# Substitutions in a minibinder against an Anaerotruncus VRR-NUC domain-containing protein

The target was a VRR-NUC domain-containing protein from Anaerotruncus, and the sequence used may represent just one of its domains.

Target sequence: MPIPTESEEQQQLFLWAQWMEGQHPELALLHHIPNEGKRSKATGGRLVAEGLRKGVPDICLPVPNAIYHGLYIELKRINGRASEDQKRWISALNNQGYRAAICFGWDEAAKVIMSYLNIKGGPHHVEE

The site was mostly helical. It combined an aromatic and hydrophobic surface, including target W16, W19, M20, W106 and M114, with the polar Q23 and H24 and the charged E9, D107, E108 and K111.

Starting minibinder, 64 residues: MLTPEEYAQKMLDAMAEEESEEEGYYAAMGILADFRHEHGEDTREVMNLYLDMLREYRLRRARQ

Co-folded model of the target and the binder:
Amino acid sequence: MPIPTESEEQQQLFLWAQWMEGQHPELALLHHIPNEGKRSKATGGRLVAEGLRKGVPDICLPVPNAIYHGLYIELKRINGRASEDQKRWISALNNQGYRAAICFGWDEAAKVIMSYLNIKGGPHHVEE
Amino acid sequence: MLTPEEYAQKMLDAMAEEESEEEGYYAAMGILADFRHEHGEDTREVMNLYLDMLREYRLRRARQ
């Protein structure tokens, strides 16, 4: 049986997040940062000039808690591997007071998100 | 009346019976919806238990 692709893992994570909005309305802010994909050379050059950065994590939850300013996730397939650029971004984000993690599979990412949202206290809470 | 652990096991069993991950996901979520309907309670405990069981299941299959 084939191991799911990164795209399949990301789709499952966002389906899970939609379900969990009933328990965690903050998950309405979970979003994908589209910084990779097939492009013409001209389009790629323009996007870099506009500030596209290689290795930026795919997923962001811009919701602070008592410890961190927000959460970034680089989502990989189960047998995947993070690039050096991705590892550098994860480290830099953690150094700036964000929680940043590399997750292998949507279910690992879901556990990280639930743990993040269970940290008590914080400067902001969105009510529904 | 099933316990949260029994619901999580039901979710895993239903997911594992399906041919695709997408169908498995929807099968599992259907069971979680039954839990919410019958108990009217927070689903987070059942979901956490399911995700722990699911991790073990997925890692084992990835080793094949």

Binder helix 2 lay against target W16 and W19, while helix 3 ran from target Q23 past W106 and D107 toward the target's N terminus. A script chose the substitutions, and each mutant was made from the best design so far and compared with it. All structures and effects on binding described here were computed predictions, not laboratory measurements.

## L51A and A62F

The mutant with L51A and A62F ranked far worse than the starting design. In binder helix 3, L51 had nestled among target W106, D107, A110 and K111, while A62 only grazed target I3 and I78. The mutant could not be placed reliably on the target. Shortening the leucine plausibly left a cavity, although the bulky phenylalanine may also have interfered.

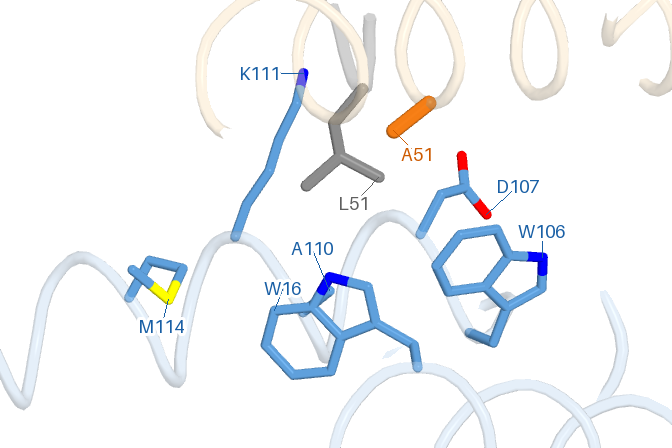
Binder L51A is shown with the old side chain gray, the new one orange and target residues, including W106, D107, A110 and K111, blue. In every panel, a dashed line is a polar contact in that particular model; the text counts only contacts that most of the models share.

## R36F and L51M

Combining R36F with L51M gave a design far inferior by the score. Binder R36, in helix 2, had rested against target W19, and L51 against target W106 and its neighbours. No dependable binding arrangement emerged afterward. Methionine is hydrophobic but longer and more flexible than leucine, so it may have fitted poorly, though its effect could not be separated from that of R36F.

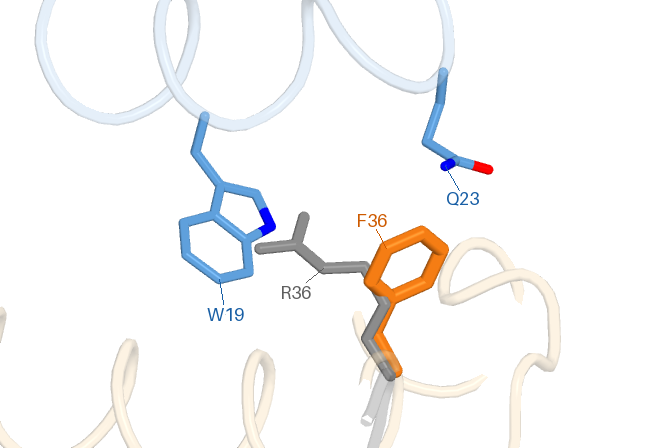
Binder R36F is shown near target W19 and Q23, with the mutant laid onto the earlier design's pose.

## R44D

R44D ranked far better than the starting design and was carried forward. Near the start of binder helix 3, R44 had lain against target Q23 and M114. The aspartate kept the M114 contact and also met target H24, forming a hydrogen bond with it. Nearby, binder D42 came into contact with target Q23, while the backbone of binder T43 lost its hydrogen bond to that residue.

A short carboxylate is a good partner for a histidine ring, and the new hydrogen bond probably contributed to the gain. Aspartate also has less flexibility to lose on binding than arginine.

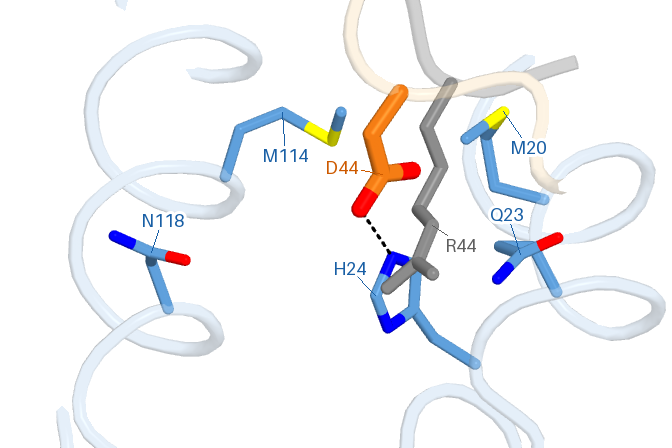
Binder R44D is shown with target residues including Q23, H24 and M114.

## M29L

With M29L, the mutant ranked worse than the R44D design, now the best design so far. Both side chains reached from binder helix 2 to target W19. Binder Y25 gained contact with target W106, and binder D42 lost contact with target Q23. Unbranched methionine may have followed the flat tryptophan ring more closely, but the contacts did not settle the cause.

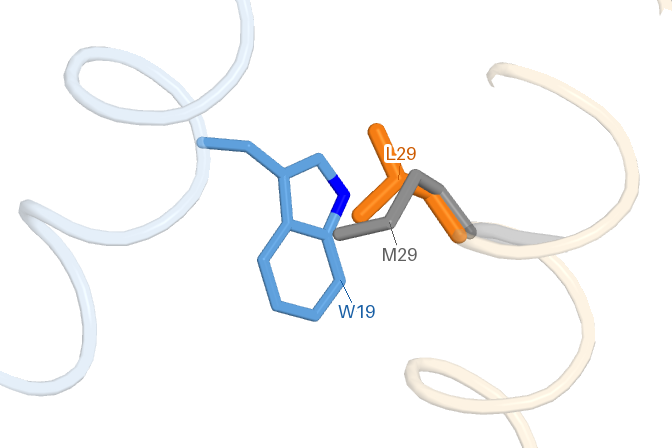
Binder M29L is shown beside target W19.

## L54K and R61Y

The pair L54K and R61Y proved far inferior by the score. In binder helix 3, K54 still lay against target W106 and D107, as the leucine had. Binder R61 had only brushed target M1, and the tyrosine found no lasting partner. Contacts from binder D42 to target Q23 and from binder A62 to target I3 also disappeared. Partly burying a charge at position 54 may have been costly, but neither substitution was tested alone.

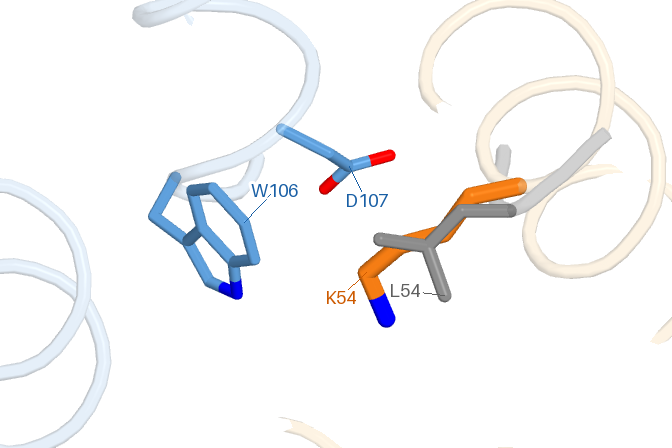
Binder L54K is shown next to target W106 and D107.

## D42T and N48L

D42T with N48L left the ranking about the same, and neither was kept. In the binder loop before helix 3, T42 hydrogen-bonded to target Q23, which the aspartate had simply touched, and the T43 backbone regained its bond to the same residue. Binder L48 preserved the asparagine's contact with target M114 but lost its hydrogen bond to target K111. These gains and losses may have cancelled, or each may have mattered little.

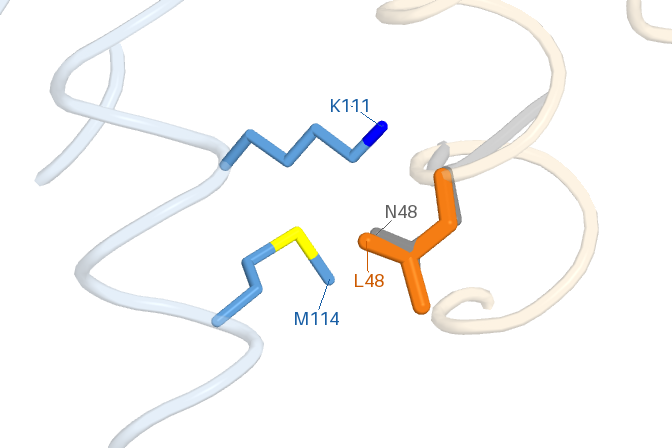
Binder N48L is shown with target K111 and M114.

## L32M and M47T

The mutant carrying L32M and M47T ranked far worse. Binder L32 had leaned on target W19 from helix 2, and binder M47 had reached target W16, M20 and M114 from helix 3. The mutant's position on the target was uncertain. Threonine is short, polar and less favorable in helices, so it probably covered that hydrophobic patch poorly, though L32M may have shared the blame.

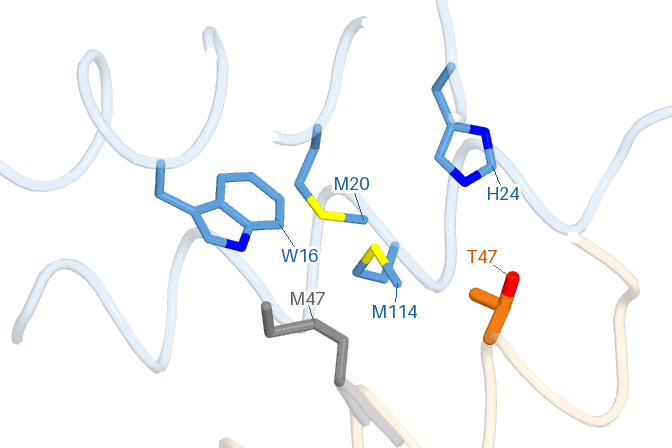
Binder M47T is shown near target W16, M20, H24 and M114, with the mutant overlaid on the earlier design's pose.

## L51E and L54E

Introducing L51E and L54E made the design far inferior by the score. These binder leucines, a helical turn apart, had both touched target W106 and D107, and without them no convincing complex was predicted. The glutamates would have put negative charge beside an aromatic ring and an aspartate, probably trading hydrophobic burial for repulsion.

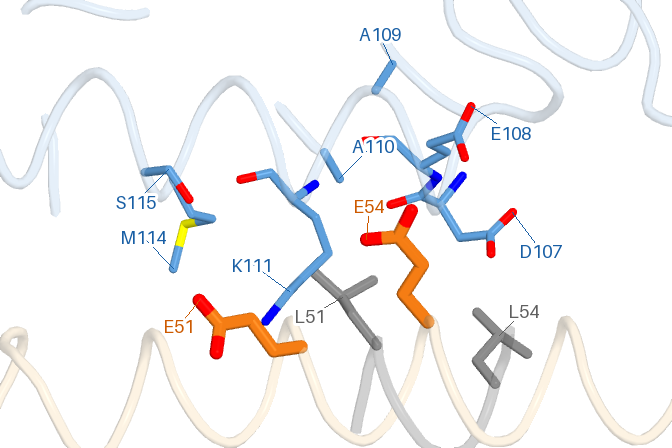
Binder L51E and L54E, laid onto the earlier design's pose, are shown near target residues including D107, E108, A110 and K111.

## E45D and A62G

E45D together with A62G ranked far worse. Both positions lay in binder helix 3. Neither acid at 45 made a persistent target contact, while glycine at 62 lost the alanine's contact with target I3. That small change hardly explained so large a drop. Both new residues favor helices less than those they replaced, so a less stable helix was a possible cause.

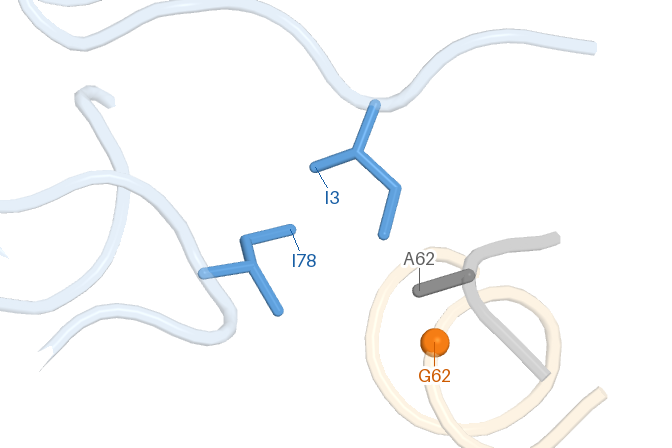
Binder A62G is shown with target I3 and I78.

## R36K

R36K was about level with the best design so far and was not adopted. The arginine in binder helix 2 had rested on target W19, whereas the lysine only skimmed target Q23. Binder D42 also lost its contact with Q23. Neither lost contact therefore appeared essential.

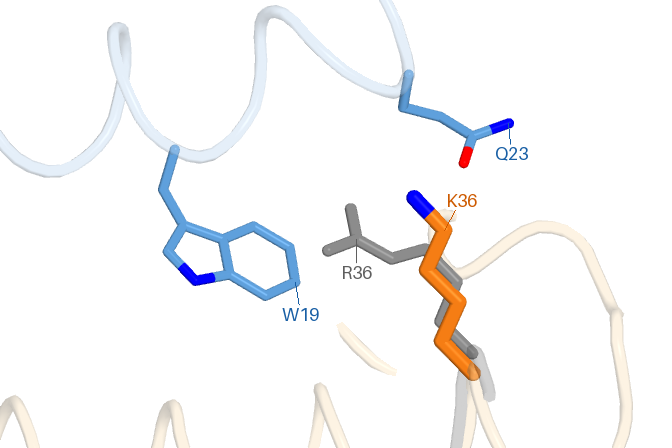
Binder R36K is shown beside target W19 and Q23.

## D42N and L51Y

With D42N and L51Y, the design was far inferior by the score. Binder D42 had touched target Q23, and L51 had filled the space by target W106 and A110. The prediction gave no trustworthy placement for the mutant. Since position 42 had accepted threonine in another pair, the likelier problem was a tyrosine too large for the leucine's space, though this was not isolated.

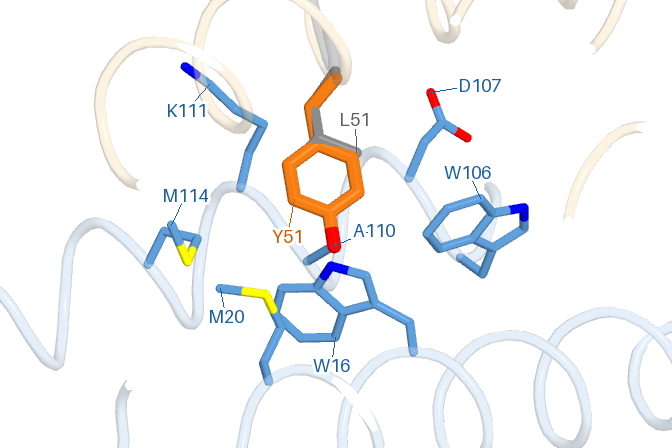
Binder L51Y, superimposed on the earlier design's pose, is shown among target residues including W16, W106, A110 and M114.

## R58K

On its own, R58K ranked far worse. From binder helix 3, R58 had formed salt bridges with target E9 and D107 and lain against target I78. Lysine held on to D107 but lost E9 and I78. Binder R55 also stopped packing against target E108 and binder A62 left target I3, while binder E21 gained contact with target P4.

Positive charge alone was evidently insufficient. Arginine's broad, flat guanidinium group can donate hydrogen bonds in several directions, which probably let it span acids that lysine could not reach together.

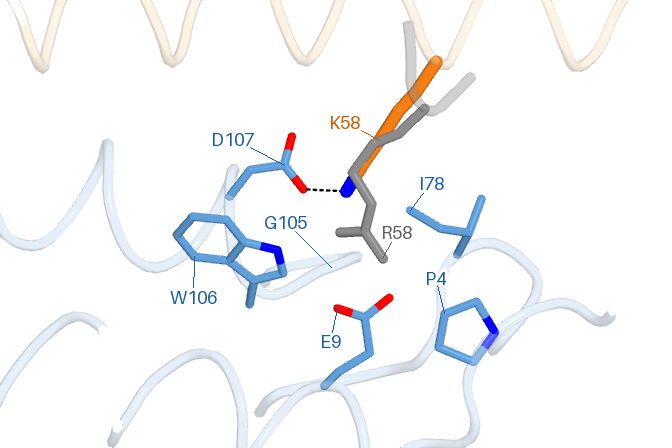
Binder R58K is shown with target residues including E9, I78 and D107.

## L32S and R58Q

Pairing L32S with R58Q produced a far inferior mutant by the score. Binder L32 had covered part of target W19, and R58 had linked target E9 and D107. The new complex was too uncertain for its contacts to be read. Serine offers little hydrophobic surface and glutamine cannot form salt bridges, so either could have contributed.

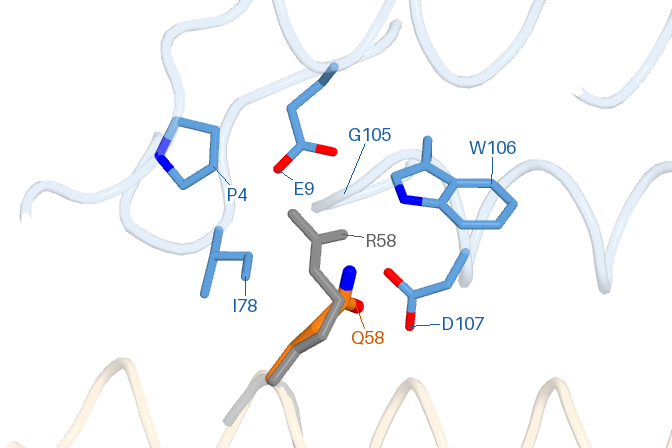
Binder R58Q is shown near target E9, I78 and D107, with the mutant set onto the earlier design's pose.

## M29L and R58H

The M29L and R58H mutant ranked far worse. Binder M29 had met target W19 and R58 had paired with target E9 and D107, but the mutant found no reliable docking position. M29L alone had caused a smaller setback, suggesting that histidine added to the damage. It is shorter than arginine and usually uncharged, which would suit those acids poorly.

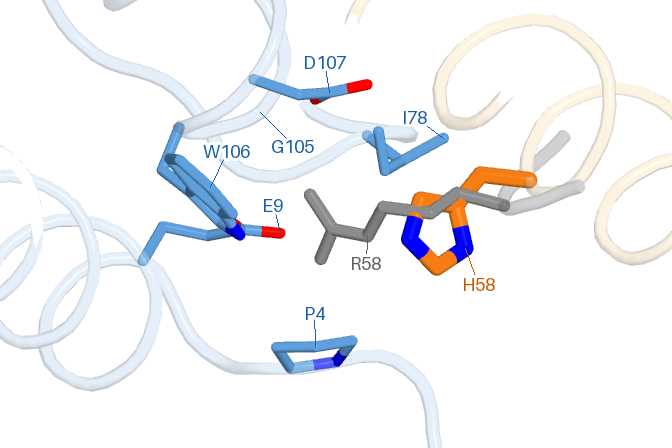
Binder R58H is shown among target residues including E9, I78 and D107.

## R36Q and D44S

R36Q combined with D44S was inferior by the score. Binder Q36 made only glancing contact with target W19 and Q23, where arginine had rested on W19. Binder S44 lost the hydrogen bond to target H24 and scarcely reached H24 or M114, and binder D42 parted from target Q23. Because R36K had given up W19 at little cost, the change at 44 seemed the more likely cause.

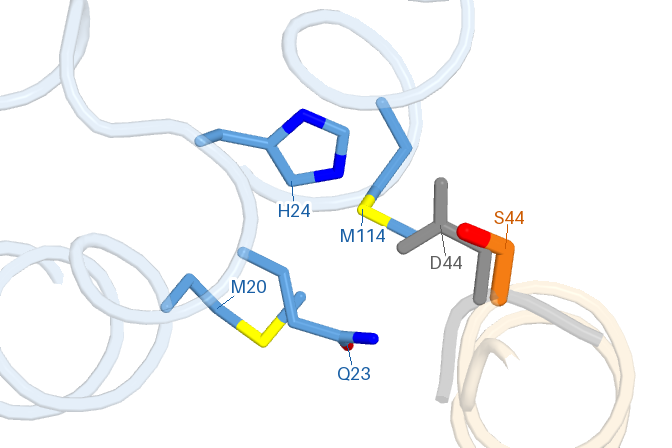
Binder D44S is shown with target M20, Q23, H24 and M114.

## E19A

After E19A the ranking was essentially unchanged, and the substitution was not retained. This binder loop position had no stable target contact as either glutamate or alanine, which fitted the outcome. The contact between binder D42 and target Q23 disappeared without evident cost.

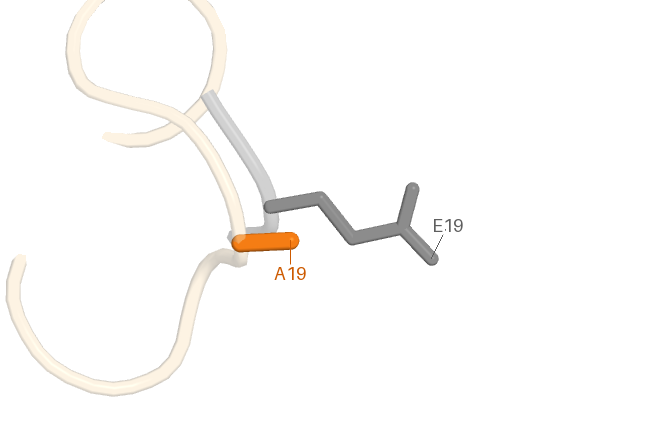
Binder E19A is shown with no target residue near enough to be drawn.

## M29F and R55A

Together, M29F and R55A ranked far worse. In binder helix 3, R55 had hydrogen-bonded to the backbone of target F104 and formed salt bridges with target D107 and E108. Alanine retained only a faint contact with D107.

Binder F29 extended beyond target W19 to L15 and W16, but binder Y25 exchanged those two residues for packing and a hydrogen bond with target W106, and binder L32 lost W19. The missing arginine interactions were a plausible cause, although the rearranged helix 2 contacts may also have hurt.

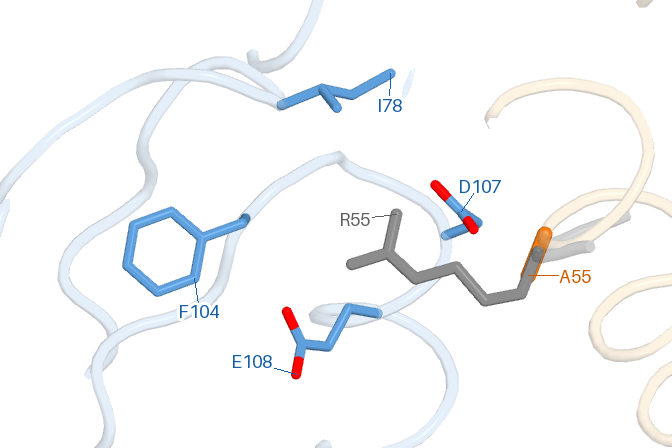
Binder R55A is shown with target I78, F104, D107 and E108.

## A33N and Y50F

The mutant with A33N and Y50F was superior by the score, and both substitutions were kept. In binder helix 2, position 33 only grazed target W19 before and after. In helix 3, neither aromatic residue at 50 made a sustained target contact. Binder Y25 lost contact with target W16, as did binder D42 with target Q23. The contacts did not explain the gain, which might have arisen within the binder's own fold.

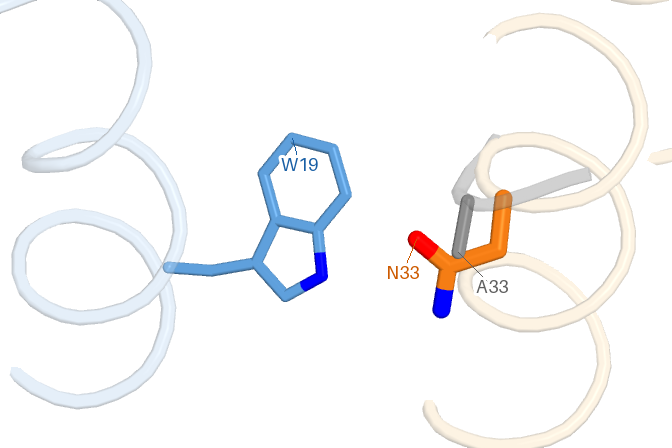
Binder A33N is shown beside target W19.

## The final design: A33N, R44D and Y50F

The best design overall carried A33N, R44D and Y50F. It ranked far better than the starting design, and its interface was predicted with confidence.

Final sequence: MLTPEEYAQKMLDAMAEEESEEEGYYAAMGILNDFRHEHGEDTDEVMNLFLDMLREYRLRRARQ

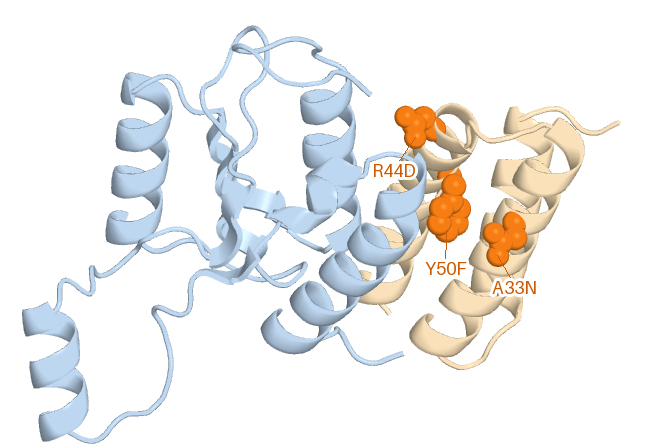
The whole final complex is shown with the target pale blue, the binder pale orange and the side chains that differ from the start as orange spheres.

## What the target wanted from a binder

The predictions favored a hydrophobic middle on binder helix 3, with M47 against target W16, M20 and M114, and L51 and L54 against target W106 and D107. Every mutant that altered these positions ranked far worse, although each carried two substitutions. On helix 2, binder M29 and L32 covered target W19, with methionine preferred to leucine at 29, and binder Y25 met target Q12 and W106.

Specific polar partners flanked this middle. The clearest preferences were for aspartate over arginine at binder position 44, facing target H24, and for arginine over lysine at 58, bridging target E9 and D107. Binder R55 engaged target F104, D107 and E108, while binder N48 and D52 paired with target K111, though none of these three was varied alone. Binder N33 and F50 were favored as a pair, for unclear reasons.

The predictions argued against replacing binder R58 and, less directly, against removing R55, resizing L51, placing polar or charged side chains on the hydrophobic face, or adding poor helix formers to helix 3. Binder positions 19, 36, 42 and 48 tolerated some substitutions with little change in predicted binding.